The target was a bacterial transporter-associated domain-containing protein.

Target sequence: MEQAIGATGEEGLKPDDRFITLDANTFELDAALSIEDANDRLELGIPDGDYQTIAGFLLDQLQRLPKVGDRVRLGPVRFQIIEMDGNKIIRVRARRRVTSQKAAPTL

Starting antibody Fv, numbered sequentially along each chain (H: heavy, L: light; target residues carry no prefix): VH: QVQLVQSGAEVKETGESLNISCKVSGNSFKNKWISWVRQMPGNGLEWMGRIRLDDSDANYRPSFQGHVTISADKSTSTAYLQWRSLKASDTAMYYCARFQLRFDGGDLPTLIEVIWGQGTMVTVSS VL: EIVMTQSPLTLPVTPGAPASISCRSSQSLLNYYGINFLDWYLQKPGQSPQLLIYLASNRASGVPDRFSGSGSGTDFTLKISRVEAEDVGVYYCMQLYDGIDFGQGTRLEIK

In silico complex, binder last:
């Protein structure tokens, strides 16, 4: 992904496409991405729990076997399952809702 | 430690409304599903539907859709089962229950947490 | 909805004898990772149901080792190696693969 410097060991993350930034607030994630990495890199705010990955978090929230298109909301972040292999969650789209960071006079 | 405490037994007549409750005690109300299960006299267990307490997202077994309303009050950690107009066939024991899949350090559930309420007997006379 | 079918529906057993209860589902409860989403519950007279076996073969905490679960996919079995008087009640299988569905129940009796 980063053509100039993306493959070098500057960051402890793997060189693969475990997450892809679609825009400032929209990401596509490998569901096997760890909660720690997701929170550190993308500031998703996923709470600690018995699970270790995005897939585990989504299963915990849904409490049923997931399907493509299933959505989970976590505050300003919405997750949607976009790819499954059988019953395994493969890829997920995360979108953070934009709120005004700059204090509006009325806010 | 989560406990499910249900409201007391009810004796009603056909056509009356009813609201029975299931209070989740303990400190775990977020992202928690509570199921309602019916057991008619002499019969087995029937899952009716479930609700997530923190946002009131409800799922119903199709045969119960439109016949009961499942709702929640997040501020009191309470789930409700409601009838607008009771029928004699609504006579049953009603349980609330929590079926929570849990993970053991991986991305797959390997455990389940199960908690049952004590039951609410509802008797509807004609 | 997944149809859960138990047999037998009534199971008279001599004290100390083994017992076996069958549960069949209308579709597979086995997921991609090899997990079977099936539980077994016992409801003793006058009590709420209690978990015996979870995810097909795992005994719940406090459940005696005379209880065991086996099977995969669509066919599951609960076995009691030596039935005791305290085992009287109604046994239910329950799927949690897609929604929740119970079997009809098997009433275990001492004869």
């Amino acid at each position: 992904m980063e053509q100039a410097i993306g493959a070098t060991g500057e960051e402890g993350l793997k060189p693969d496409d475990r997450f892809i930034t679609l825009d400032a607030n929209t990401f596509e994630l490998d569901a096997a991405l760890s909660i720690e990495d997701a929170n550190d890199r993308l500031e998703l705010g996923i709470p600690d729990g018995d699970y270790q990955t995005i897939a585990g978090f989504l299963l915990d929230q849904l409490q049923r076997l997931p399907k493509v298109g299933d959505r989970v909301r976590l505050g300003p972040v919405r997750f949607q399952i976009i790819e499954m292999d059988g019953n395994k969650i493969i890829r997920v789209r995360a979108r953070r809702r934009v709120t005004s960071q700059k204090a509006a006079p009325t806010l | 430690q989560v406990q499910l405490v249900q409201s007391g037994a009810e004796v009603k007549e056909t056509g009356e409304s009813l609201n029975i409750s299931c209070k989740v005690s303990g400190n775990s109300f977020k992202n928690k599903w509570i199921s309602w299960v019916r057991q008619m006299p002499g019969n087995g267990l029937e899952w009716m539907g479930r609700i997530r307490l923190d946002d009131s997202d409800a799922n119903y077994r199709p045969s119960f859709q439109g016949h009961v309303t499942i709702s929640a009050d997040k501020s009191t950690s309470t789930a409700y089962l409601q009838w607008r107009s009771l029928k004699a066939s609504d006579t049953a024991m009603y349980y609330c229950a929590r079926f929570q899949l849990r993970f053991d350090g991986g991305d797959l559930p390997t455990l389940i947490e199960v908690i049952w309420g004590q039951g609410t007997m509802v008797t509807v006379s004609s | 909805e997944i149809v859960m079918t138990q047999s037998p529906l009534t199971l008279p057993v001599t004290p100390g004898a083994p017992a076996s209860i069958s549960c069949r589902s209308s579709q597979s409860l086995l997921n991609y990772y090899g997990i079977n989403f099936l539980d077994w519950y016992l409801q003793k007279p006058g009590q709420s149901p209690q978990l015996l076996i979870y995810l097909a073969s795992n005994r719940a905490s406090g459940v005696p080792d005379r209880f065991s679960g086996s099977g995969s996919g669509t066919d599951f079995t609960l076995k009691i190696s030596r039935v005791e008087a305290e085992d009287v009640g109604v046994y239910y299988c329950m799927q949690l693969y897609d929604g929740i569905d119970f079997g009809q129940g098997t009433r275990l009796e001492i004869k």

Every structure and binding effect described here was predicted by computation, and none was measured.

The first round combined H:F99->W and H:G106->D in CDR-H3, and predicted affinity rose. The tryptophan only grazed Q63, as the phenylalanine had, and the aspartate made no steady contact where the glycine had brushed D50, Y51 and Q52. Nearby, H:R52 traded a hydrogen bond to the backbone of Q61 for bonds to its side chain and the backbone of R73. H:L101 replaced H:Q100 in packing against Q63, and H:F103 left D50. The benefit may have been indirect, and both mutations entered the working design.

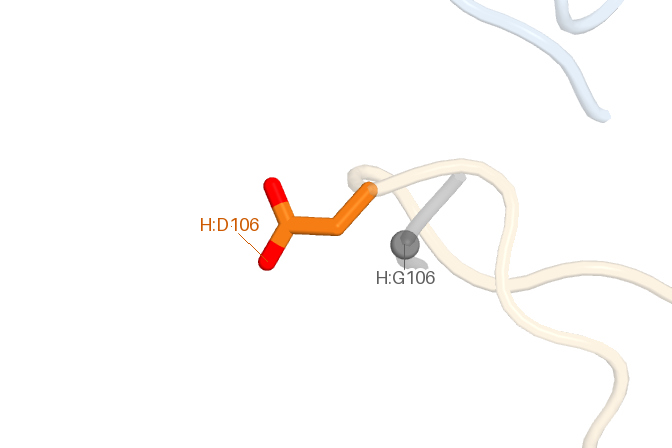
H:G106->D, with the old binder laid onto the new pose and no target residue near enough to draw; close-ups show old side chains in gray, new ones in orange and target residues in blue. In every panel, a dashed line is a polar contact in that particular model; some don't hold up in repeat predictions, and the text doesn't count them.

Pairing H:R52->K in CDR-H2 with H:L101->I left computed binding about level. Lysine kept the hydrogen bond to Q61 but lost the one to the R73 backbone, which was apparently dispensable. Isoleucine reproduced both the backbone hydrogen bond and the packing of leucine against Q63. Neither mutation was kept.

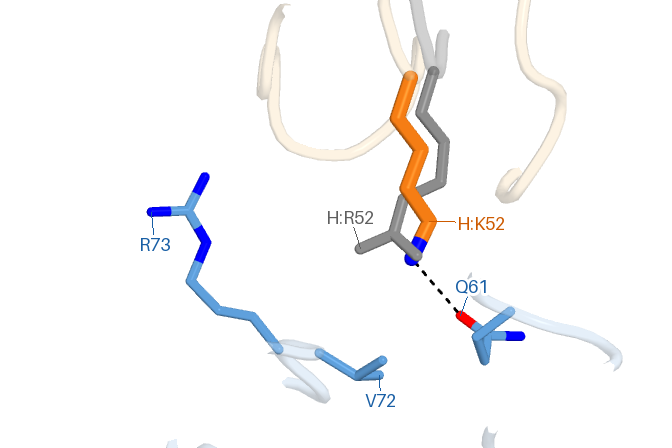
H:R52->K with target residues Q61, V72 and R73.

With H:R50->Y and L:Y32->V, predicted affinity fell sharply. No reliable pose emerged, so the new contacts were unknown. In CDR-H2, H:R50 had hydrogen-bonded to the backbones of L62 and Q63 despite the like charge of nearby R64, while L:Y32 in CDR-L1 had only skimmed D85 and N87. Arginine can donate to several backbone carbonyls at once, which tyrosine cannot match. That was a plausible cost, though the two mutations were not separated.

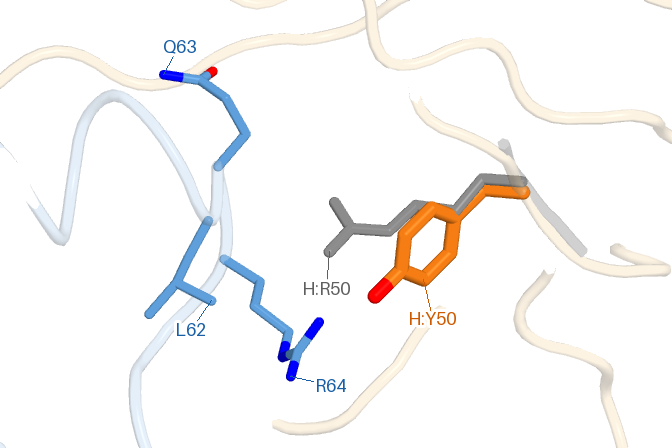
H:R50->Y, laid onto the earlier design's pose, with L62, Q63 and R64.

The next round, H:Q100->S with H:L101->Q, was far inferior by the score and could not be placed with confidence. Both original residues had engaged Q63, H:Q100 by a hydrogen bond and H:L101 by its backbone and by packing. Serine may have been too short to reach, and glutamine put a polar amide where a hydrocarbon had rested.

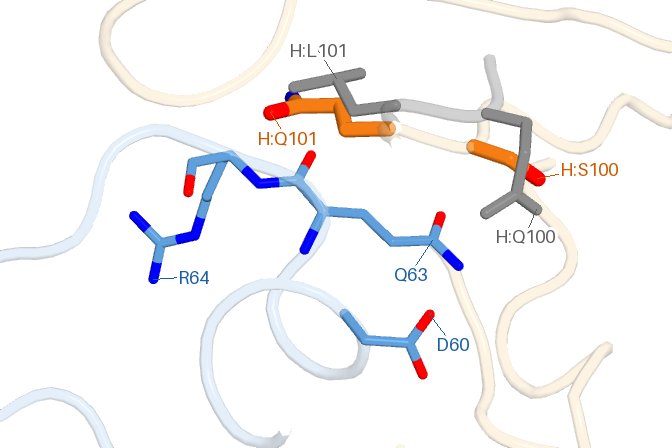
H:L101->Q and H:Q100->S with D60, Q63 and R64.

H:L101->Y together with L:F37->L was predicted to destabilize the complex greatly. The pose was too uncertain to interpret. A bulky ring may have fitted poorly against Q63, while the smaller leucine in CDR-L1 may have lost the packing of L:F37 against the hydrophobic L65.

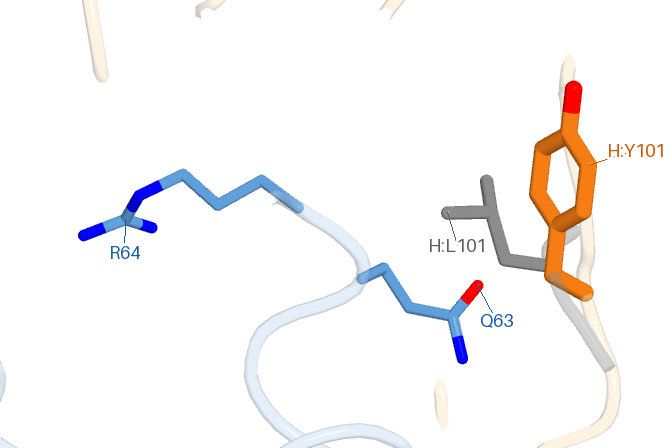
H:L101->Y with Q63 and R64.

In CDR-L3, L:Y97->R and L:D98->L sent computed binding steeply down, again without a dependable pose. L:Y97 had packed against L65, and L:D98 had lain at the edge of contact with K67. The pair removed an aromatic face and a negative charge and added a positive one, probably a poor match for a loop bearing leucine and lysine.

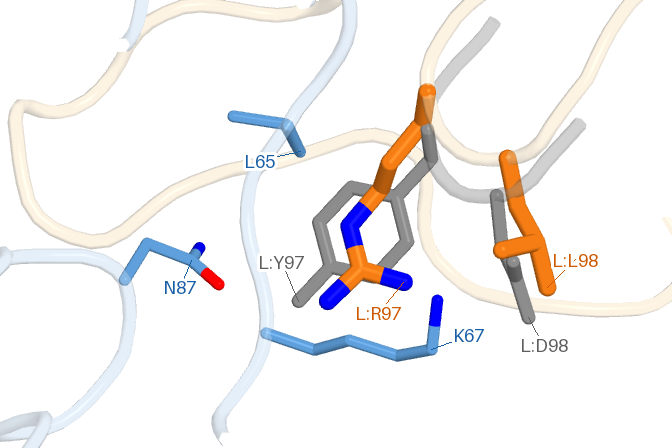
L:Y97->R and L:D98->L with L65, K67 and N87.

When H:Q100->L accompanied H:L101->Y, predicted affinity dropped far, and no trustworthy complex was obtained. Leucine could not supply the side-chain hydrogen bond of glutamine to Q63. Tyrosine at H:101 had now appeared in two heavy losses, which cast suspicion on it without isolating its effect.

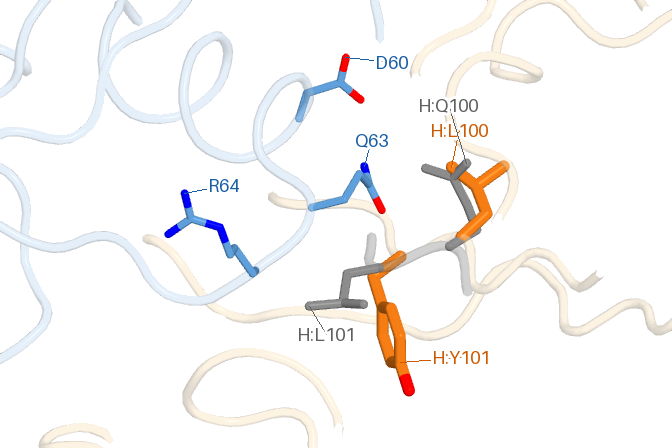
H:L101->Y and H:Q100->L with D60, Q63 and R64.

The combination of H:D107->F and L:L30->V was predicted to stabilize the complex. The CDR-H3 aspartate had packed against A55 and hydrogen-bonded to the backbone of G56, both in a helix. Phenylalanine instead lay against the strand residue K88, whose long aliphatic stem can suit an aromatic ring. L:30 had no steady contact before or after, making the ring the likelier, though unproven, contributor. Both mutations joined the working design, in which H:D106 now packed against Y51 and G56 and hydrogen-bonded to the T53 side chain and the backbones of Q52 and T53.

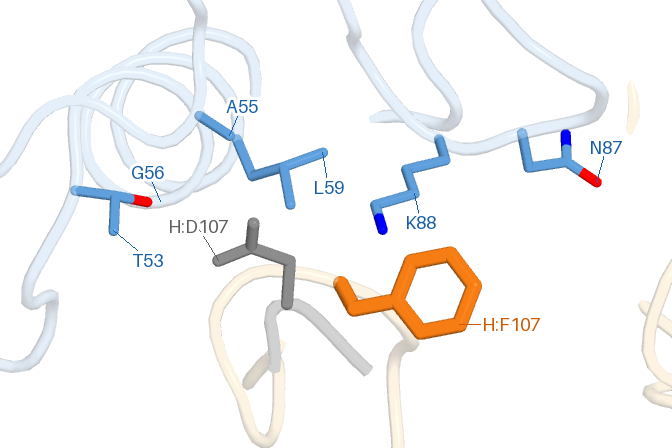
H:D107->F with T53, A55, G56, L59, N87 and K88.

Computed binding went far down with H:R52->V and H:F103->I. The originals had hydrogen-bonded to Q61 and packed against L59, respectively. The variant adopted a different pose, with valine against R93 and isoleucine against F19 and T21, its backbone bonded to that of F19. Losing a long polar side chain and an aromatic ring may have undermined the hold on the helix, and the new contacts evidently did not compensate.

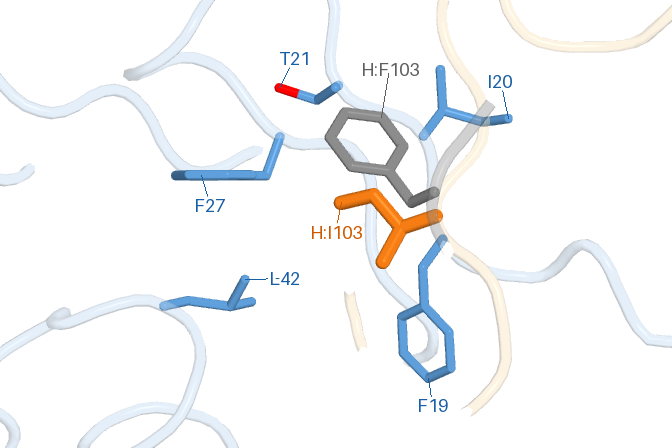
H:F103->I, with the old binder laid onto the new pose, and F19, I20, T21, F27 and L42.

H:N31->Q and H:D106->Q together were much inferior by the score, leaving the pose unresolved. In CDR-H1, H:N31 had packed against and hydrogen-bonded to Q63. Both replacements were longer by a methylene, and the second also removed the carboxylate beside Q52 and T53. Hydrogen bonds depend closely on geometry, so the added reach may have been a liability.

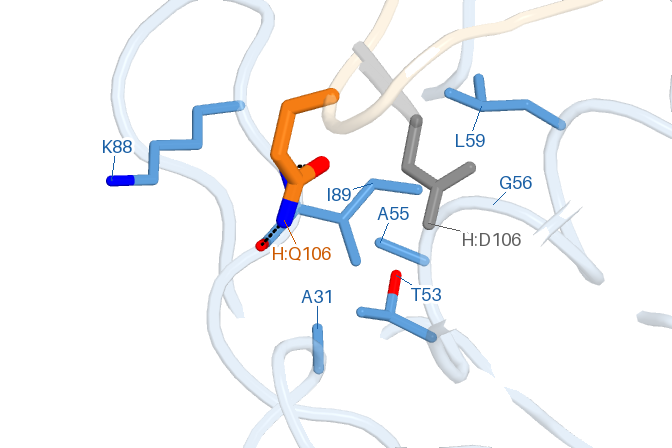
H:D106->Q with nearby residues including T53, A55, G56 and L59.

A large fall in predicted affinity followed H:L101->T with L:Y97->M. No credible pose showed what became of their contacts with Q63 and L65. Threonine offered less hydrocarbon surface than leucine, and methionine, although hydrophobic, lacked the flat ring of tyrosine. Either could have loosened the packing.

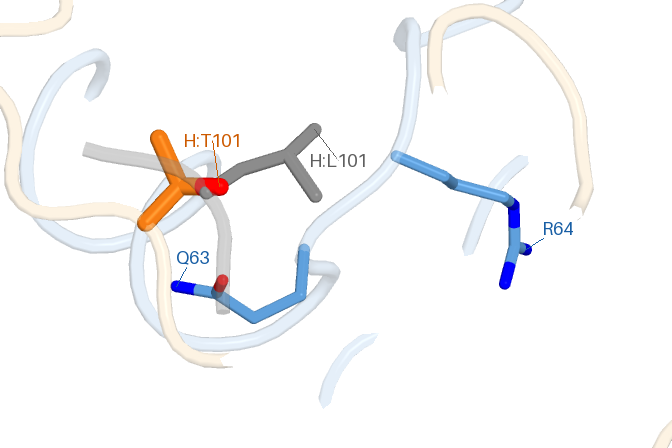
H:L101->T with Q63 and R64.

The round with H:D55->G and H:D106->E was predicted to be strongly destabilizing. Glycine gave up only a marginal CDR-H2 contact with R73. Glutamate packed against A55 but lost all the contacts of aspartate with Y51, Q52, T53 and G56. Elsewhere, H:R52 gained a bond to the Q61 backbone, while H:N31 left Q63 and L:Y32 left G86. Since the charge at H:106 was preserved, its length seemed to matter, although the glycine may also have altered its own loop.

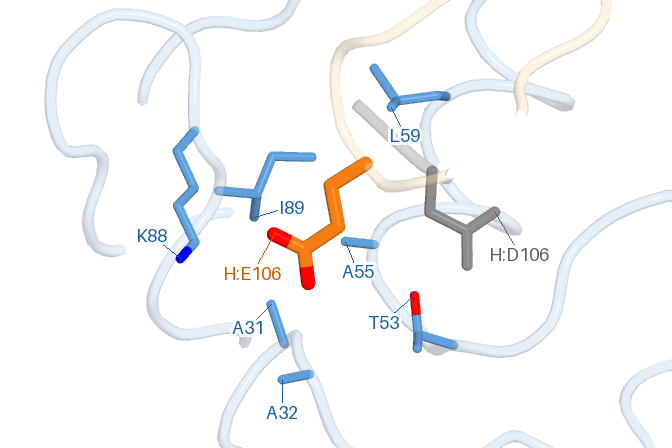
H:D106->E with nearby residues including T53, A55, L59 and K88.

For H:L101->E with H:D106->L, computed binding went down a long way. The binder shifted to another pose, in which the glutamate backbone bonded to that of T21 and the leucine just reached R41. Putting charge at a packing position and hydrocarbon at a hydrogen-bonding one probably removed two supports of the earlier arrangement.

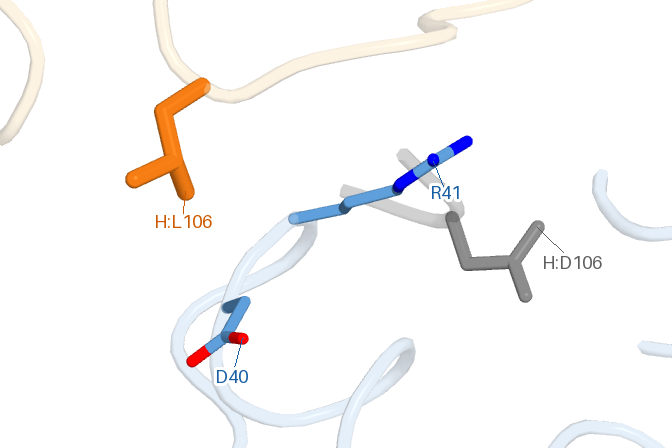
H:D106->L, with the old binder laid onto the new pose, and D40 and R41.

H:L101->I returned alongside L:N31->D, and the pair was superior by the score. Isoleucine again preserved the backbone bond and packing with Q63. In CDR-L1, aspartate kept the packing of asparagine against N87 and added a hydrogen bond, as befits a carboxylate facing an amide. L:Y33 also came to rest on N87, while H:N31 and H:Q100 lost their hydrogen bonds to Q63. The new contacts suggested a gain around N87, but neither mutation was tested alone. Both were carried into the working design.

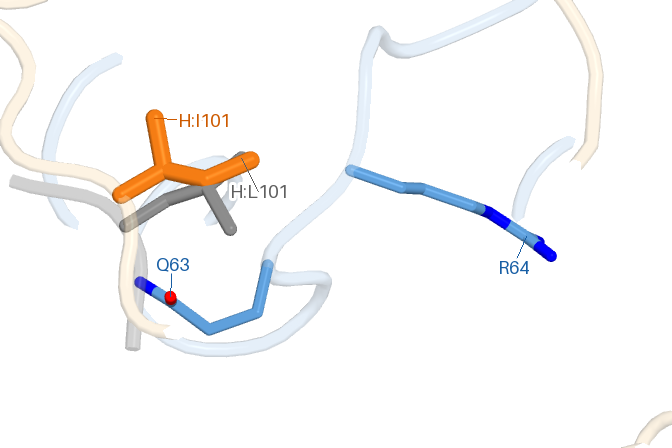
H:L101->I with Q63 and R64.

Predicted affinity was essentially unchanged by H:K30->T in CDR-H1 and H:I112->V in CDR-H3. Neither position touched the target steadily before or after, consistent with the lack of effect. The working design stayed as it was.

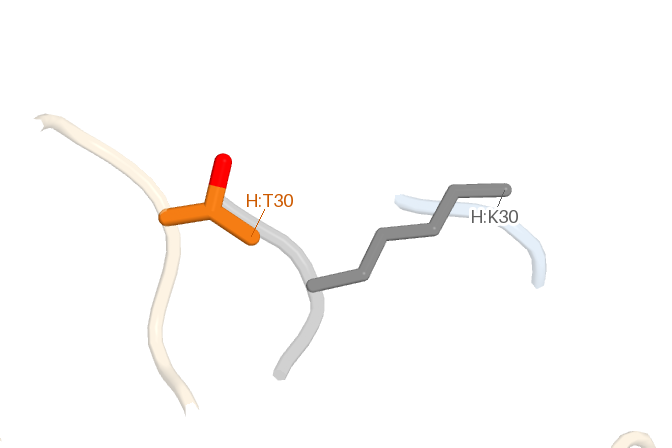
H:K30->T, with the old binder laid onto the new pose and no target residue near enough to draw.

With H:W33->Y in CDR-H1 and H:N59->Q in CDR-H2, computed binding went down. Tyrosine still packed against Q63 but lacked the hydrogen bonds of tryptophan to the backbones of Q61 and L62. Glutamine only grazed R64, to which asparagine had hydrogen-bonded. These conservative mutations apparently misplaced the polar groups, and they were discarded.

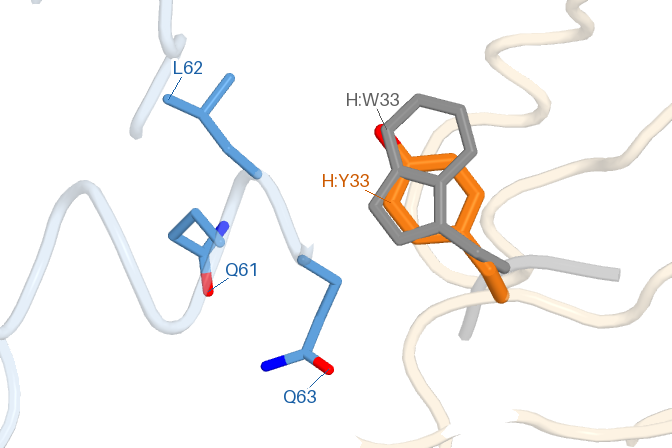
H:W33->Y with Q61, L62 and Q63.

The best design overall was the one from round 14, carrying H:F99->W, H:L101->I, H:G106->D, H:D107->F, L:L30->V and L:N31->D. Its predicted affinity was far above that of the starting antibody, and its interface was modelled with moderate confidence.

Final sequence: VH: QVQLVQSGAEVKETGESLNISCKVSGNSFKNKWISWVRQMPGNGLEWMGRIRLDDSDANYRPSFQGHVTISADKSTSTAYLQWRSLKASDTAMYYCARWQIRFDGDFLPTLIEVIWGQGTMVTVSS VL: EIVMTQSPLTLPVTPGAPASISCRSSQSLVDYYGINFLDWYLQKPGQSPQLLIYLASNRASGVPDRFSGSGSGTDFTLKISRVEAEDVGVYYCMQLYDGIDFGQGTRLEIK

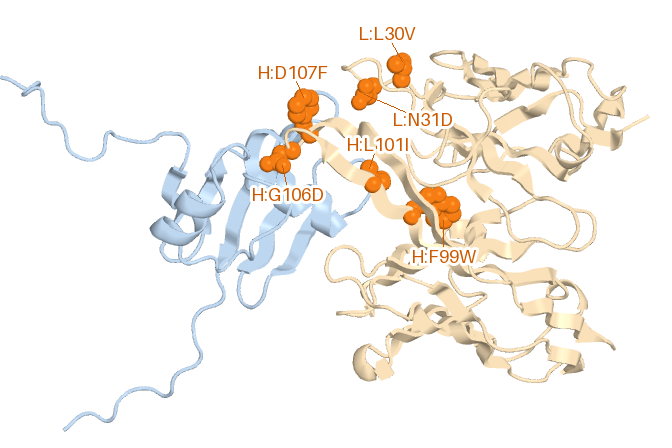
The whole final complex, with the target in pale blue, the binder in pale orange and side chains that differ from the start as orange spheres.

On this target, the predictions favored hydrogen-bond donors for the backbone from Q61 to Q63, supplied by H:W33 and H:R50, and a short amide at H:59 for R64. They preferred leucine or isoleucine at H:101 against Q63, and a short carboxylate at H:106 beside Q52 and T53. Aromatic rings suited the packing sites: H:F103 on L59, H:F107 on K88, L:F37 and L:Y97 on L65, and L:Y32 and L:Y33 on G86 and N87. Aspartates completed the interface, with L:D31 hydrogen-bonded to N87 and L:D98 forming a salt bridge with K67.

The predictions disfavored polar, charged or aromatic replacements at H:101, longer or nonpolar ones at H:106, and removal of the rings facing L59 and L65 or the donors facing the Q61 to Q63 backbone. Because mutations always came in pairs, each single-position preference remained an inference.